S23 ribosomal protein, from bacteria (the sequence may be one domain of it), was the target.

Target sequence: MVITTGGYKSLPFFKQTEIIHDFTVAFVKLYINLKSRTSDQMEQAARSGKQNISEGYLQKSLEDRIKLLGVARGSLKELLNDYLDFLRQRNLLLWDLNDQKAKIYLLSPESAANAMICLINQTNRLLDTRLRWTEEKFVREGGFRENLFKKRLAYRNQT

Starting binder, a 70-residue minibinder and the first baseline: MSYDEVYEEYKKAARKVRKVIKKMRKNDDDDDDDDDDDDDDDSKIDRKKLFKGIKELAKFALKFLLVQFE

Computed backbone of the complex, before any changes:
């Protein structure tokens, strides 16, 4: 299968990581001390989630793509925990779906963190689906490195 | 509304937020005590713009969730 480069920008979960990154940059300036390590850590986790998706789709190897998408998922999970900690440390509530629909338009740190928790969870579900599909493809078709080795072996056997 | 249409509207909102953040960072680099009285009004306006921007980004986060529920 042809691994497309550059086409990843149209993928829904990548677009969602751009939103998560931009939102998190704004969130930390509004609600977290700019000089704190938490502010830097949240921005870095959001950026890492986005950047590792783009790097994974720039690889020729399905193996490397799987690895980098896994790193992106881990970075987003780290950011998810940072938002959950924000709610817990401030005695704010984690909302269920009905609360989110009713309250997400309120301007508050609680609504902002809940919006991101929901979006990050959805993004990770989409990443998990993509990872499973890519792993199944790798099992069926072999990876770039494996196929390159097979070509080298075929060349050697021609003599 | 298609996923791509929601994304394009998001980019407009995100650009506004990035402009506010860039302005706030320039004010942090200007550590000058001479202009406190006027800067308080400007700082409050910048924070109000950032609040408005984050509210708009939250609306797009919800729209993305709703598109996925369809």
């Amino acid at each position: 299968m042809v691994i497309t480069t550059g086409g990843y920008k149209s993928l829904p979960f990548f677009k969602q990581t751009e939103i998560i990154h931009d939102f998190t940059v704004a969130f930390v300036k509004l609600y977290i001390n700019l000089k704190s390590r938490t502010s830097d850590q949240m921005e870095q986790a959001a950026r890492s989630g986005k950047q590792n998706i783009s790097e994974g789709y720039l690889q020729k190897s399905l193996e490397d793509r799987i690895k980098l998408l896994g790193v992106a998922r881990g970075s987003l999970k780290e950011l998810l925990n940072d938002y959950l900690d924000f709610l817990r440390q401030r005695n704010l509530l984690l909302w269920d779906l009905n609360d989110q629909k009713a309250k997400i338009y309120l301007l508050s740190p609680e609504s902002a963190a809940n919006a991101m928790i929901c979006l990050i969870n959805q993004t990770n579900r989409l990443l998990d689906t993509r990872l499973r599909w890519t792993e199944e493809k790798f099992v069926r078709e072999g990876g770039f490195r494996e196929n390159l080795f097979k070509k080298r072996l075929a060349y050697r056997n021609q003599t | 509304m298609s996923y791509d249409e929601v994304y394009e509207e998001y980019k407009k909102a995100a650009r506004k937020v990035r402009k506010v953040i860039k302005k706030m960072r320039k004010n942090d680099d200007d550590d000058d005590d001479d202009d406190d009285d006027d800067d308080d009004d400007d700082s409050k306006i910048d924070r109000k713009k950032l609040f408005k921007g984050i509210k708009e980004l939250a609306k797009f986060a919800l729209k993305f969730l709703l598109v996925q529920f369809e």

All structures and binding effects described here were computed, and none was measured.

### Trial 1: positions 25 and 51

The first trial paired two mutations: valine in place of Arg25 on the binder's first helix, and threonine in place of Phe51 on its second. Arg25 sat close to the target's Lys29, positive beside positive. Phe51 packed against target residues Leu30, Tyr31 and Leu107.

Predicted affinity was essentially unchanged, and the baseline stayed as it was. Val25 made only slight contact with Lys29, and Thr51 kept Leu107 alone. The binder's Met24 also lost its packing on Lys29. Relief of the like-charge pairing may have offset the smaller contact at position 51, but the trial could not separate the two.

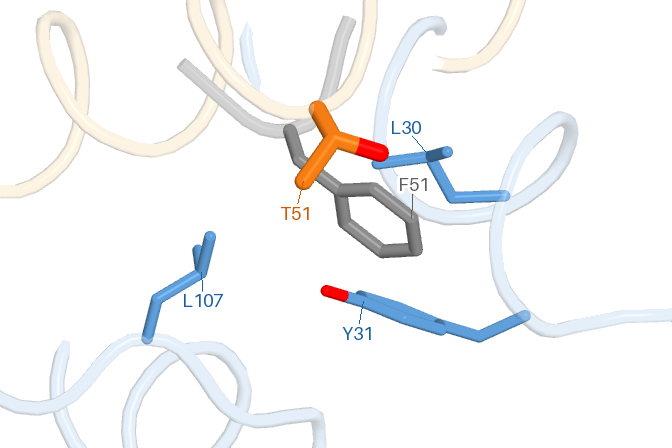
Threonine in place of the binder's Phe51, with the old side chain gray, the new one orange and the target's Leu30, Tyr31 and Leu107 blue. The close-ups each come from a single predicted structure, whose polar contacts are dashed; the text follows the consensus of the predictions, so the two can differ.

### Trial 2: positions 57, 59 and 65

Three second-helix mutations were made together: phenylalanine in place of Leu57, arginine in place of Lys59 and methionine in place of Leu65. In the baseline, Leu57 lay against the target's Phe23, Lys59 against Tyr105, and Leu65 against Cys118, Leu119 and Gln122.

The variant ranked level with the baseline, which was kept. Phe57 held Phe23 and added Asp22, Arg59 stayed on Tyr105, and Met65 retained only Cys118. Each swap preserved the general character of the side chain, nonpolar for nonpolar and positive for positive, which probably explains the small effect.

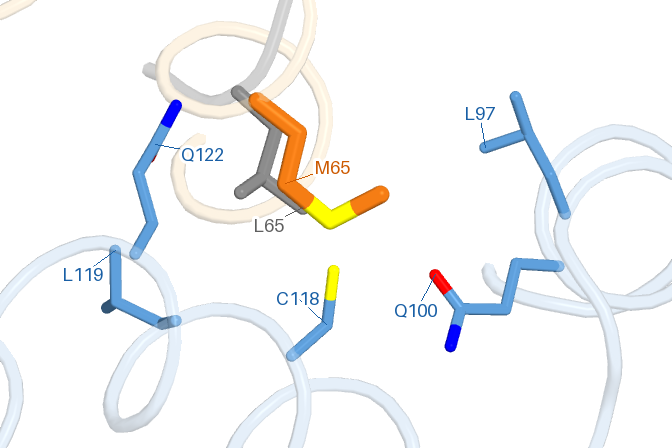
Methionine in place of the binder's Leu65, shown with target residues Leu97, Gln100, Cys118, Leu119 and Gln122.

### Trial 3: positions 3, 24 and 69

This trial combined phenylalanine in place of Tyr3, glutamine in place of Met24 and leucine in place of Phe69. Tyr3, near the start of the first helix, packed on the target's Pro12 and hydrogen-bonded to the backbone of Pro12 and to Gln16. Met24 rested on Lys29, and Phe69, near the binder's end, on Leu97.

No real change in binding was predicted, so the baseline remained in place. Phe3 lost both hydrogen bonds but packed on Pro12 and Lys15. Gln24 and Leu69 had no lasting contact with the target, and the binder's Ile21 lost Val25 and Ala26. The contacts given up may have counted for little in the prediction.

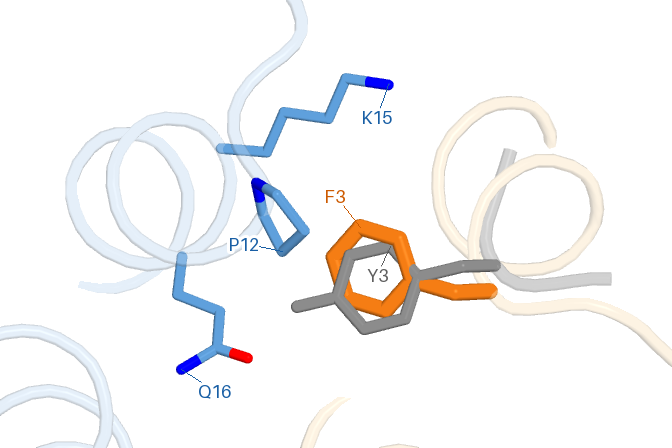
Phenylalanine in place of the binder's Tyr3, shown with target residues Pro12, Lys15 and Gln16.

### Trial 4: positions 54, 65 and 69

The second helix received leucine in place of Ile54, isoleucine in place of Leu65 and aspartate in place of Phe69. Ile54 packed among the target's Phe23, Ala26, Phe27 and Leu30. Leu65 covered Cys118, Leu119 and Gln122, while Phe69 lay on Leu97.

The variant ranked better and became the new baseline. Leu54 touched Phe23, Leu30 and Tyr31. Ile65 kept Cys118 and Leu119, and its backbone hydrogen-bonded to Gln122. Asp69 made only slight contact with Leu97 and Gln122. Elsewhere, Ile21 lost Lys29, but the binder's Asp28 formed a salt bridge with that lysine. This opposite-charge pairing may have helped, though no single mutation could be credited.

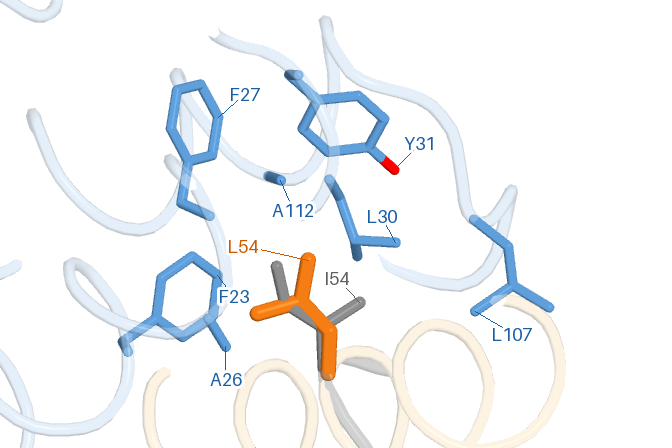
Leucine in place of the binder's Ile54, shown with target residues Phe23, Ala26, Phe27, Leu30, Tyr31, Leu107 and Ala112.

### Trial 5: positions 7 and 66

Phenylalanine in place of Tyr7 was tried with glutamate in place of Leu66. Tyr7, on the first helix, packed on the target's Lys15 and hydrogen-bonded to Glu18. Leu66, on the second, packed on Lys101.

Together the mutations were predicted to diminish binding, and the baseline was retained. Phe7 packed on Lys15 and Ile19 but lost the hydrogen bond to Glu18. Glu66 stayed against Lys101, and the salt bridge between Asp28 and Lys29 disappeared. The loss of a polar partner for Glu18 is a plausible contributor, since phenylalanine has no hydroxyl group.

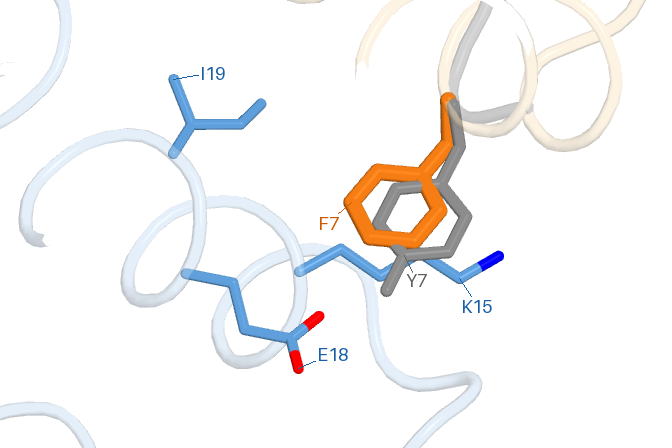
Phenylalanine in place of the binder's Tyr7, shown with target residues Lys15, Glu18 and Ile19.

### Trial 6: positions 57 and 62

Methionine was placed at two second-helix sites, in place of Leu57 and in place of Leu62. Leu57 packed on the target's Phe23, and Leu62 on Ile104.

Predicted affinity increased, and both mutations were carried forward. Met57 reached Asp22 as well as Phe23, while Met62 packed on Gln100, Ile104 and Ala115. Methionine is long, flexible and nonpolar, which may have let each side chain cover more of the target. The shares of the two were not separated.

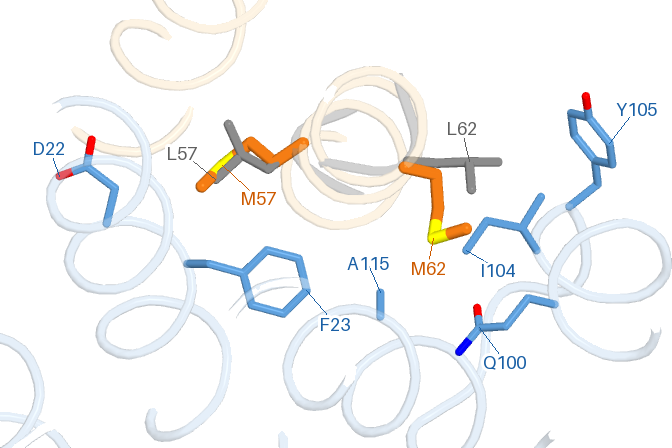
Methionine in place of the binder's Leu62 and Leu57, shown with target residues Asp22, Phe23, Gln100, Ile104, Tyr105 and Ala115.

### Trial 7: positions 3, 50 and 57

The mutations here were isoleucine in place of Tyr3, methionine in place of Leu50 and lysine in place of Met57. Tyr3 packed on the target's Pro12 and hydrogen-bonded to its backbone and to Gln16. Leu50, early in the second helix, sat on Ala26, Lys29 and Leu30. Met57 covered Asp22 and Phe23.

The variant ranked far worse, leaving the baseline untouched. The model could not place this binder with confidence, so there were no new contacts to interpret. A charged lysine beside nonpolar Phe23 is one possible cause, but the other two mutations could not be excluded.

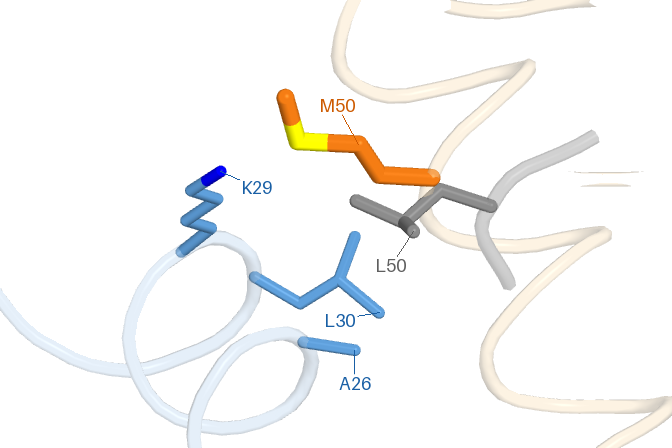
Methionine in place of the binder's Leu50, shown with target residues Ala26, Lys29 and Leu30.

### Trial 8: positions 4, 18 and 65

Glutamate in place of Asp4, glutamine in place of Arg18 and arginine in place of Ile65 were combined. On the first helix, Asp4 formed a salt bridge with the target's Lys15, and Arg18 formed one with Asp22. Ile65 packed on Cys118 and Leu119.

A large drop in predicted affinity followed, and the baseline stood. No reliable placement emerged. Glutamate kept the negative charge at position 4, whereas glutamine gave up the positive charge at 18. Arginine brought a charge to a largely nonpolar patch, perhaps the harshest change of the three, although the trial did not isolate it.

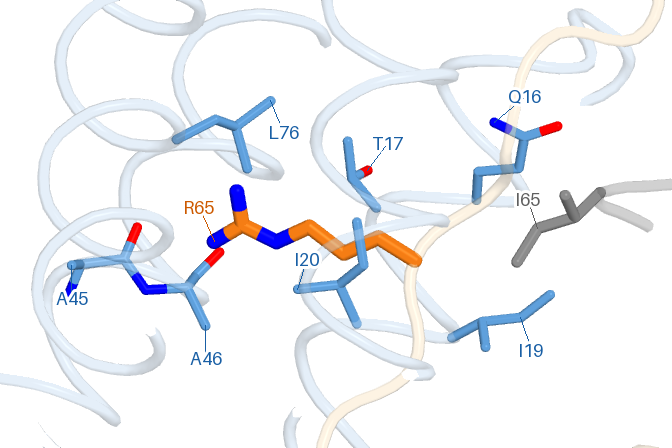
Arginine in place of the binder's Ile65, with the variant laid onto the earlier design's pose and target residues Gln16, Thr17, Ile19, Ile20, Ala45, Ala46 and Leu76 drawn.

### Trial 9: positions 50 and 51

Neighboring residues at the start of the second helix were changed: phenylalanine in place of Leu50 and histidine in place of Phe51. Leu50 packed on the target's Ala26, Lys29 and Leu30, and Phe51 on Leu30 and Leu107.

Binding was predicted to diminish greatly, so neither mutation was kept. The binder took up a different pose. In it, Phe50 packed on Phe23, Ala26, Phe27, Leu30 and Ala112, while His51 hydrogen-bonded to Tyr31 and packed on Leu107, Ser108 and Ala112. The larger ring at position 50 may not have fitted the original arrangement, and the added contacts did not bring a better rank.

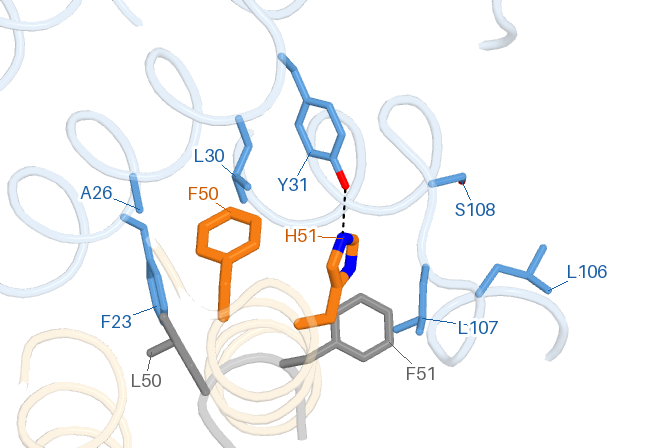
Phenylalanine in place of the binder's Leu50 and histidine in place of Phe51, with the old binder laid onto the new pose and target residues Phe23, Ala26, Leu30, Tyr31, Leu106, Leu107 and Ser108 drawn.

### Trial 10: positions 25 and 58

Asparagine in place of Arg25 was paired with leucine in place of Ala58. Arg25 had no lasting contact in this baseline, and Ala58, midway along the second helix, touched the target's Phe23.

The pair was predicted to boost binding and gave the next baseline. Asn25 hydrogen-bonded to Lys29, and Leu58 packed on Phe23, Tyr105 and Leu107. Tyr10 gained a hydrogen bond to the backbone of Phe23, Ile65 gained packing on Gln122, and Gln68 hydrogen-bonded to Gln16, while Leu54 lost Leu30. Leucine's greater nonpolar bulk probably suited the surface around position 58, but Asn25 may also have contributed.

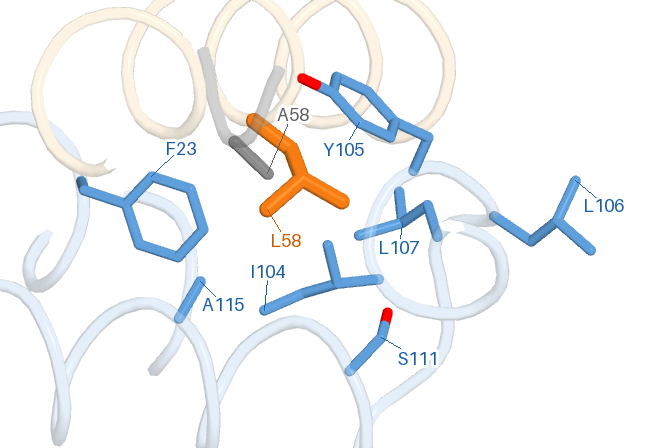
Leucine in place of the binder's Ala58, shown with target residues Phe23, Ile104, Tyr105, Leu106, Leu107, Ser111 and Ala115.

### Trial 11: positions 10 and 62

Phenylalanine in place of Tyr10 accompanied isoleucine in place of Met62. Tyr10, on the first helix, packed on the target's Ile19 and hydrogen-bonded to the backbone of Ile19 and Phe23. Met62 packed on Ile104, Tyr105 and Ala115.

The variant ranked better, and both mutations entered the baseline. Phe10 gave up the hydrogen bonds but packed on Ile19, Asp22 and Phe23. Ile62 kept Ile104 and Tyr105 without Ala115, and Gln68 also packed on Gln16. Broader aromatic packing at position 10 may have outweighed the lost polar contacts, though Ile62 changed at the same time.

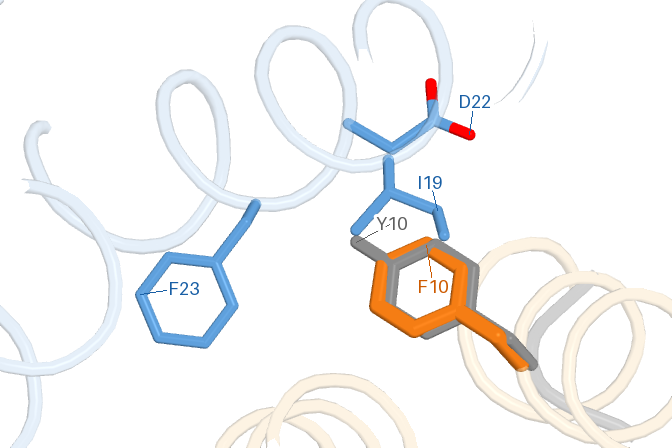
Phenylalanine in place of the binder's Tyr10, shown with target residues Ile19, Asp22 and Phe23.

### Trial 12: positions 7 and 65

Tryptophan in place of Tyr7 was combined with lysine in place of Ile65. Tyr7 packed on the target's Lys15 and Ile19 and hydrogen-bonded to Glu18. Ile65 packed on Ala115, Cys118, Leu119 and Gln122, with a backbone hydrogen bond to Gln122.

Predicted affinity decreased sharply, and the baseline was unchanged. The modelled complex had no dependable pose, so neither new side chain could be assigned contacts. Lysine's charge probably suited the mostly nonpolar surroundings of position 65 poorly, but tryptophan's extra bulk could also have mattered.

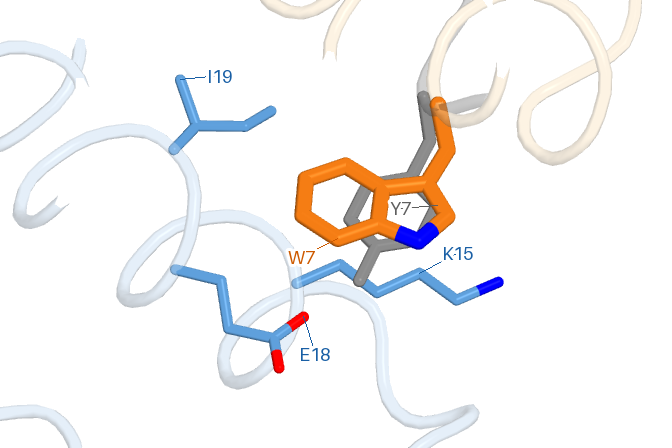
Tryptophan in place of the binder's Tyr7, with the variant laid onto the earlier design's pose and target residues Lys15, Glu18 and Ile19 drawn.

### Trial 13: positions 51 and 68

Alanine in place of Phe51 was tested with leucine in place of Gln68. Phe51 packed on the target's Leu30 and Leu107. Gln68, near the end of the second helix, packed on and hydrogen-bonded to Gln16.

The variant and the baseline ranked about equally, and the baseline was kept. Ala51 still touched Leu30, and Leu68 exchanged the hydrogen bond for packing on Pro12, Gln16 and Gln122. Leu54 gained Tyr31, while Ile65 lost Gln122. Added nonpolar contact from Leu68 may have balanced the smaller residue at 51.

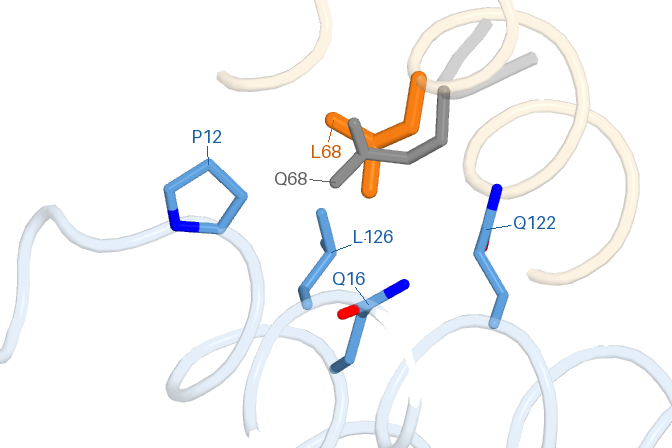
Leucine in place of the binder's Gln68, shown with target residues Pro12, Gln16, Gln122 and Leu126.

### Trial 14: positions 18, 25 and 65

Leucine in place of Arg18, tyrosine in place of Asn25 and valine in place of Ile65 formed the next set. Arg18 made only slight contact with the target's Asp22, and Asn25 hydrogen-bonded to Lys29. Ile65 packed on Ala115, Cys118, Leu119 and Gln122, its backbone also bonding to Gln122.

This variant ranked far worse and was not carried forward. Its position on the target could not be modelled with confidence. Valine is only slightly smaller than isoleucine and equally nonpolar, so the size of the drop was not readily explained, and no one mutation could be blamed.

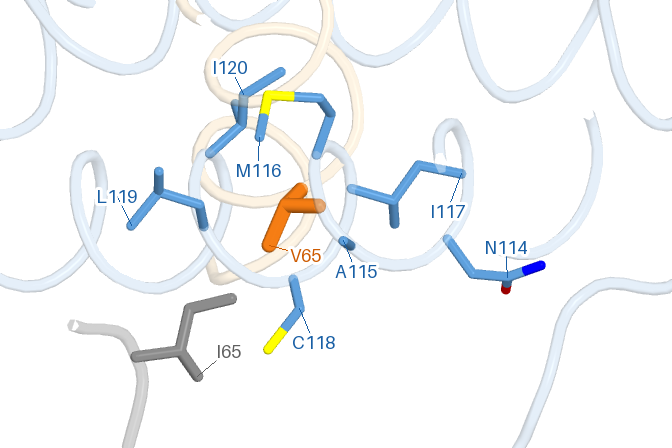
Valine in place of the binder's Ile65, with the variant laid onto the earlier design's pose and target residues Asn114, Ala115, Met116, Ile117, Cys118, Leu119 and Ile120 drawn.

### Trial 15: positions 21 and 62

Valine in place of Ile21 was joined by lysine in place of Ile62. Ile21, on the first helix, packed on the target's Val25, Ala26 and Lys29. Ile62 packed on Ile104 and Tyr105.

The two mutations were predicted to diminish binding strongly, and the baseline was retained. Val21 kept only Ala26, and Lys62 only Tyr105. The binder's Arg47 lost its hydrogen bond to the backbone of Leu30, and Gln68 lost its packing on Gln16. Reduced nonpolar contact at both sites is a likely factor, with their separate effects unresolved.

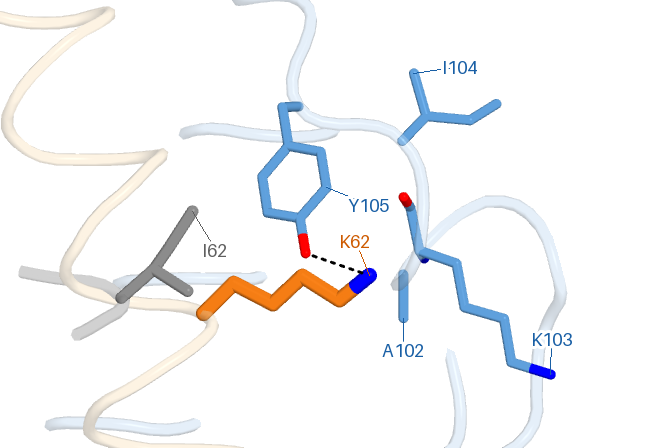
Lysine in place of the binder's Ile62, shown with target residues Ala102, Lys103, Ile104 and Tyr105.

### Trial 16: positions 3 and 58

Phenylalanine in place of Tyr3 was paired with valine in place of Leu58. Tyr3 packed on the target's Pro12 and Lys15 in this baseline, and Leu58 on Phe23 and Leu107.

Predicted affinity fell by a large margin, so the baseline was not replaced. Phe3 kept the same packing, and Val58 touched Phe23, Leu107 and Ala112. Leu54 gained Tyr31, while Ile21 lost Ala26 and Gln68 lost its packing on Gln16. These modest shifts did not account for so large a drop.

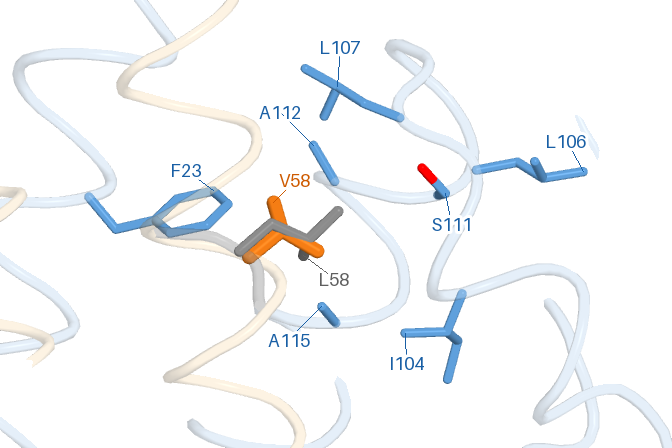
Valine in place of the binder's Leu58, shown with target residues Phe23, Ile104, Leu106, Leu107, Ser111, Ala112 and Ala115.

### Final design

The baseline set in trial 11 remained the best design. It ranked far better than the start, and its predicted interface was confident.

Final binder sequence: MSYDEVYEEFKKAARKVRKVIKKMNKNDDDDDDDDDDDDDDDSKIDRKKLFKGLKEMLKFAIKFILVQDE

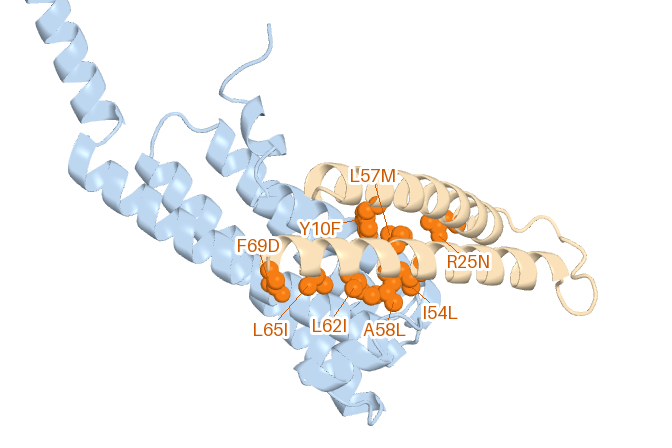
The whole final complex, with the target pale blue, the binder pale orange and the side chains that differ from the start shown as orange spheres.

### What this target wants from a binder

The predictions favored a nonpolar core flanked by polar contacts. On the second helix, leucine at 54 and 58, methionine at 57 and isoleucine at 62 and 65 covered a surface that included the target's Phe23, Leu107, Ile104, Cys118 and Leu119. Lysine at 57 or 62, and lysine or arginine at 65, appeared only in trials that ranked far worse, so charge there is best avoided, although other mutations were always present. Valine at 58 or 65 fared no better, which suggests that shape may matter too. Leucine at 50 is the cautious choice, while position 51 seemed tolerant of small residues.

On the first helix, phenylalanine at 10 suited Ile19 and Phe23, and tyrosine at 7 offered both packing and a hydrogen bond to Glu18. Isoleucine at 21 was the safer nonpolar choice. Around the target's Lys29, asparagine at 25 and aspartate at 28 were favored over a positive charge, and Asp4 paired with Lys15. Because every trial combined mutations, these remain leanings of the predictions, not isolated effects.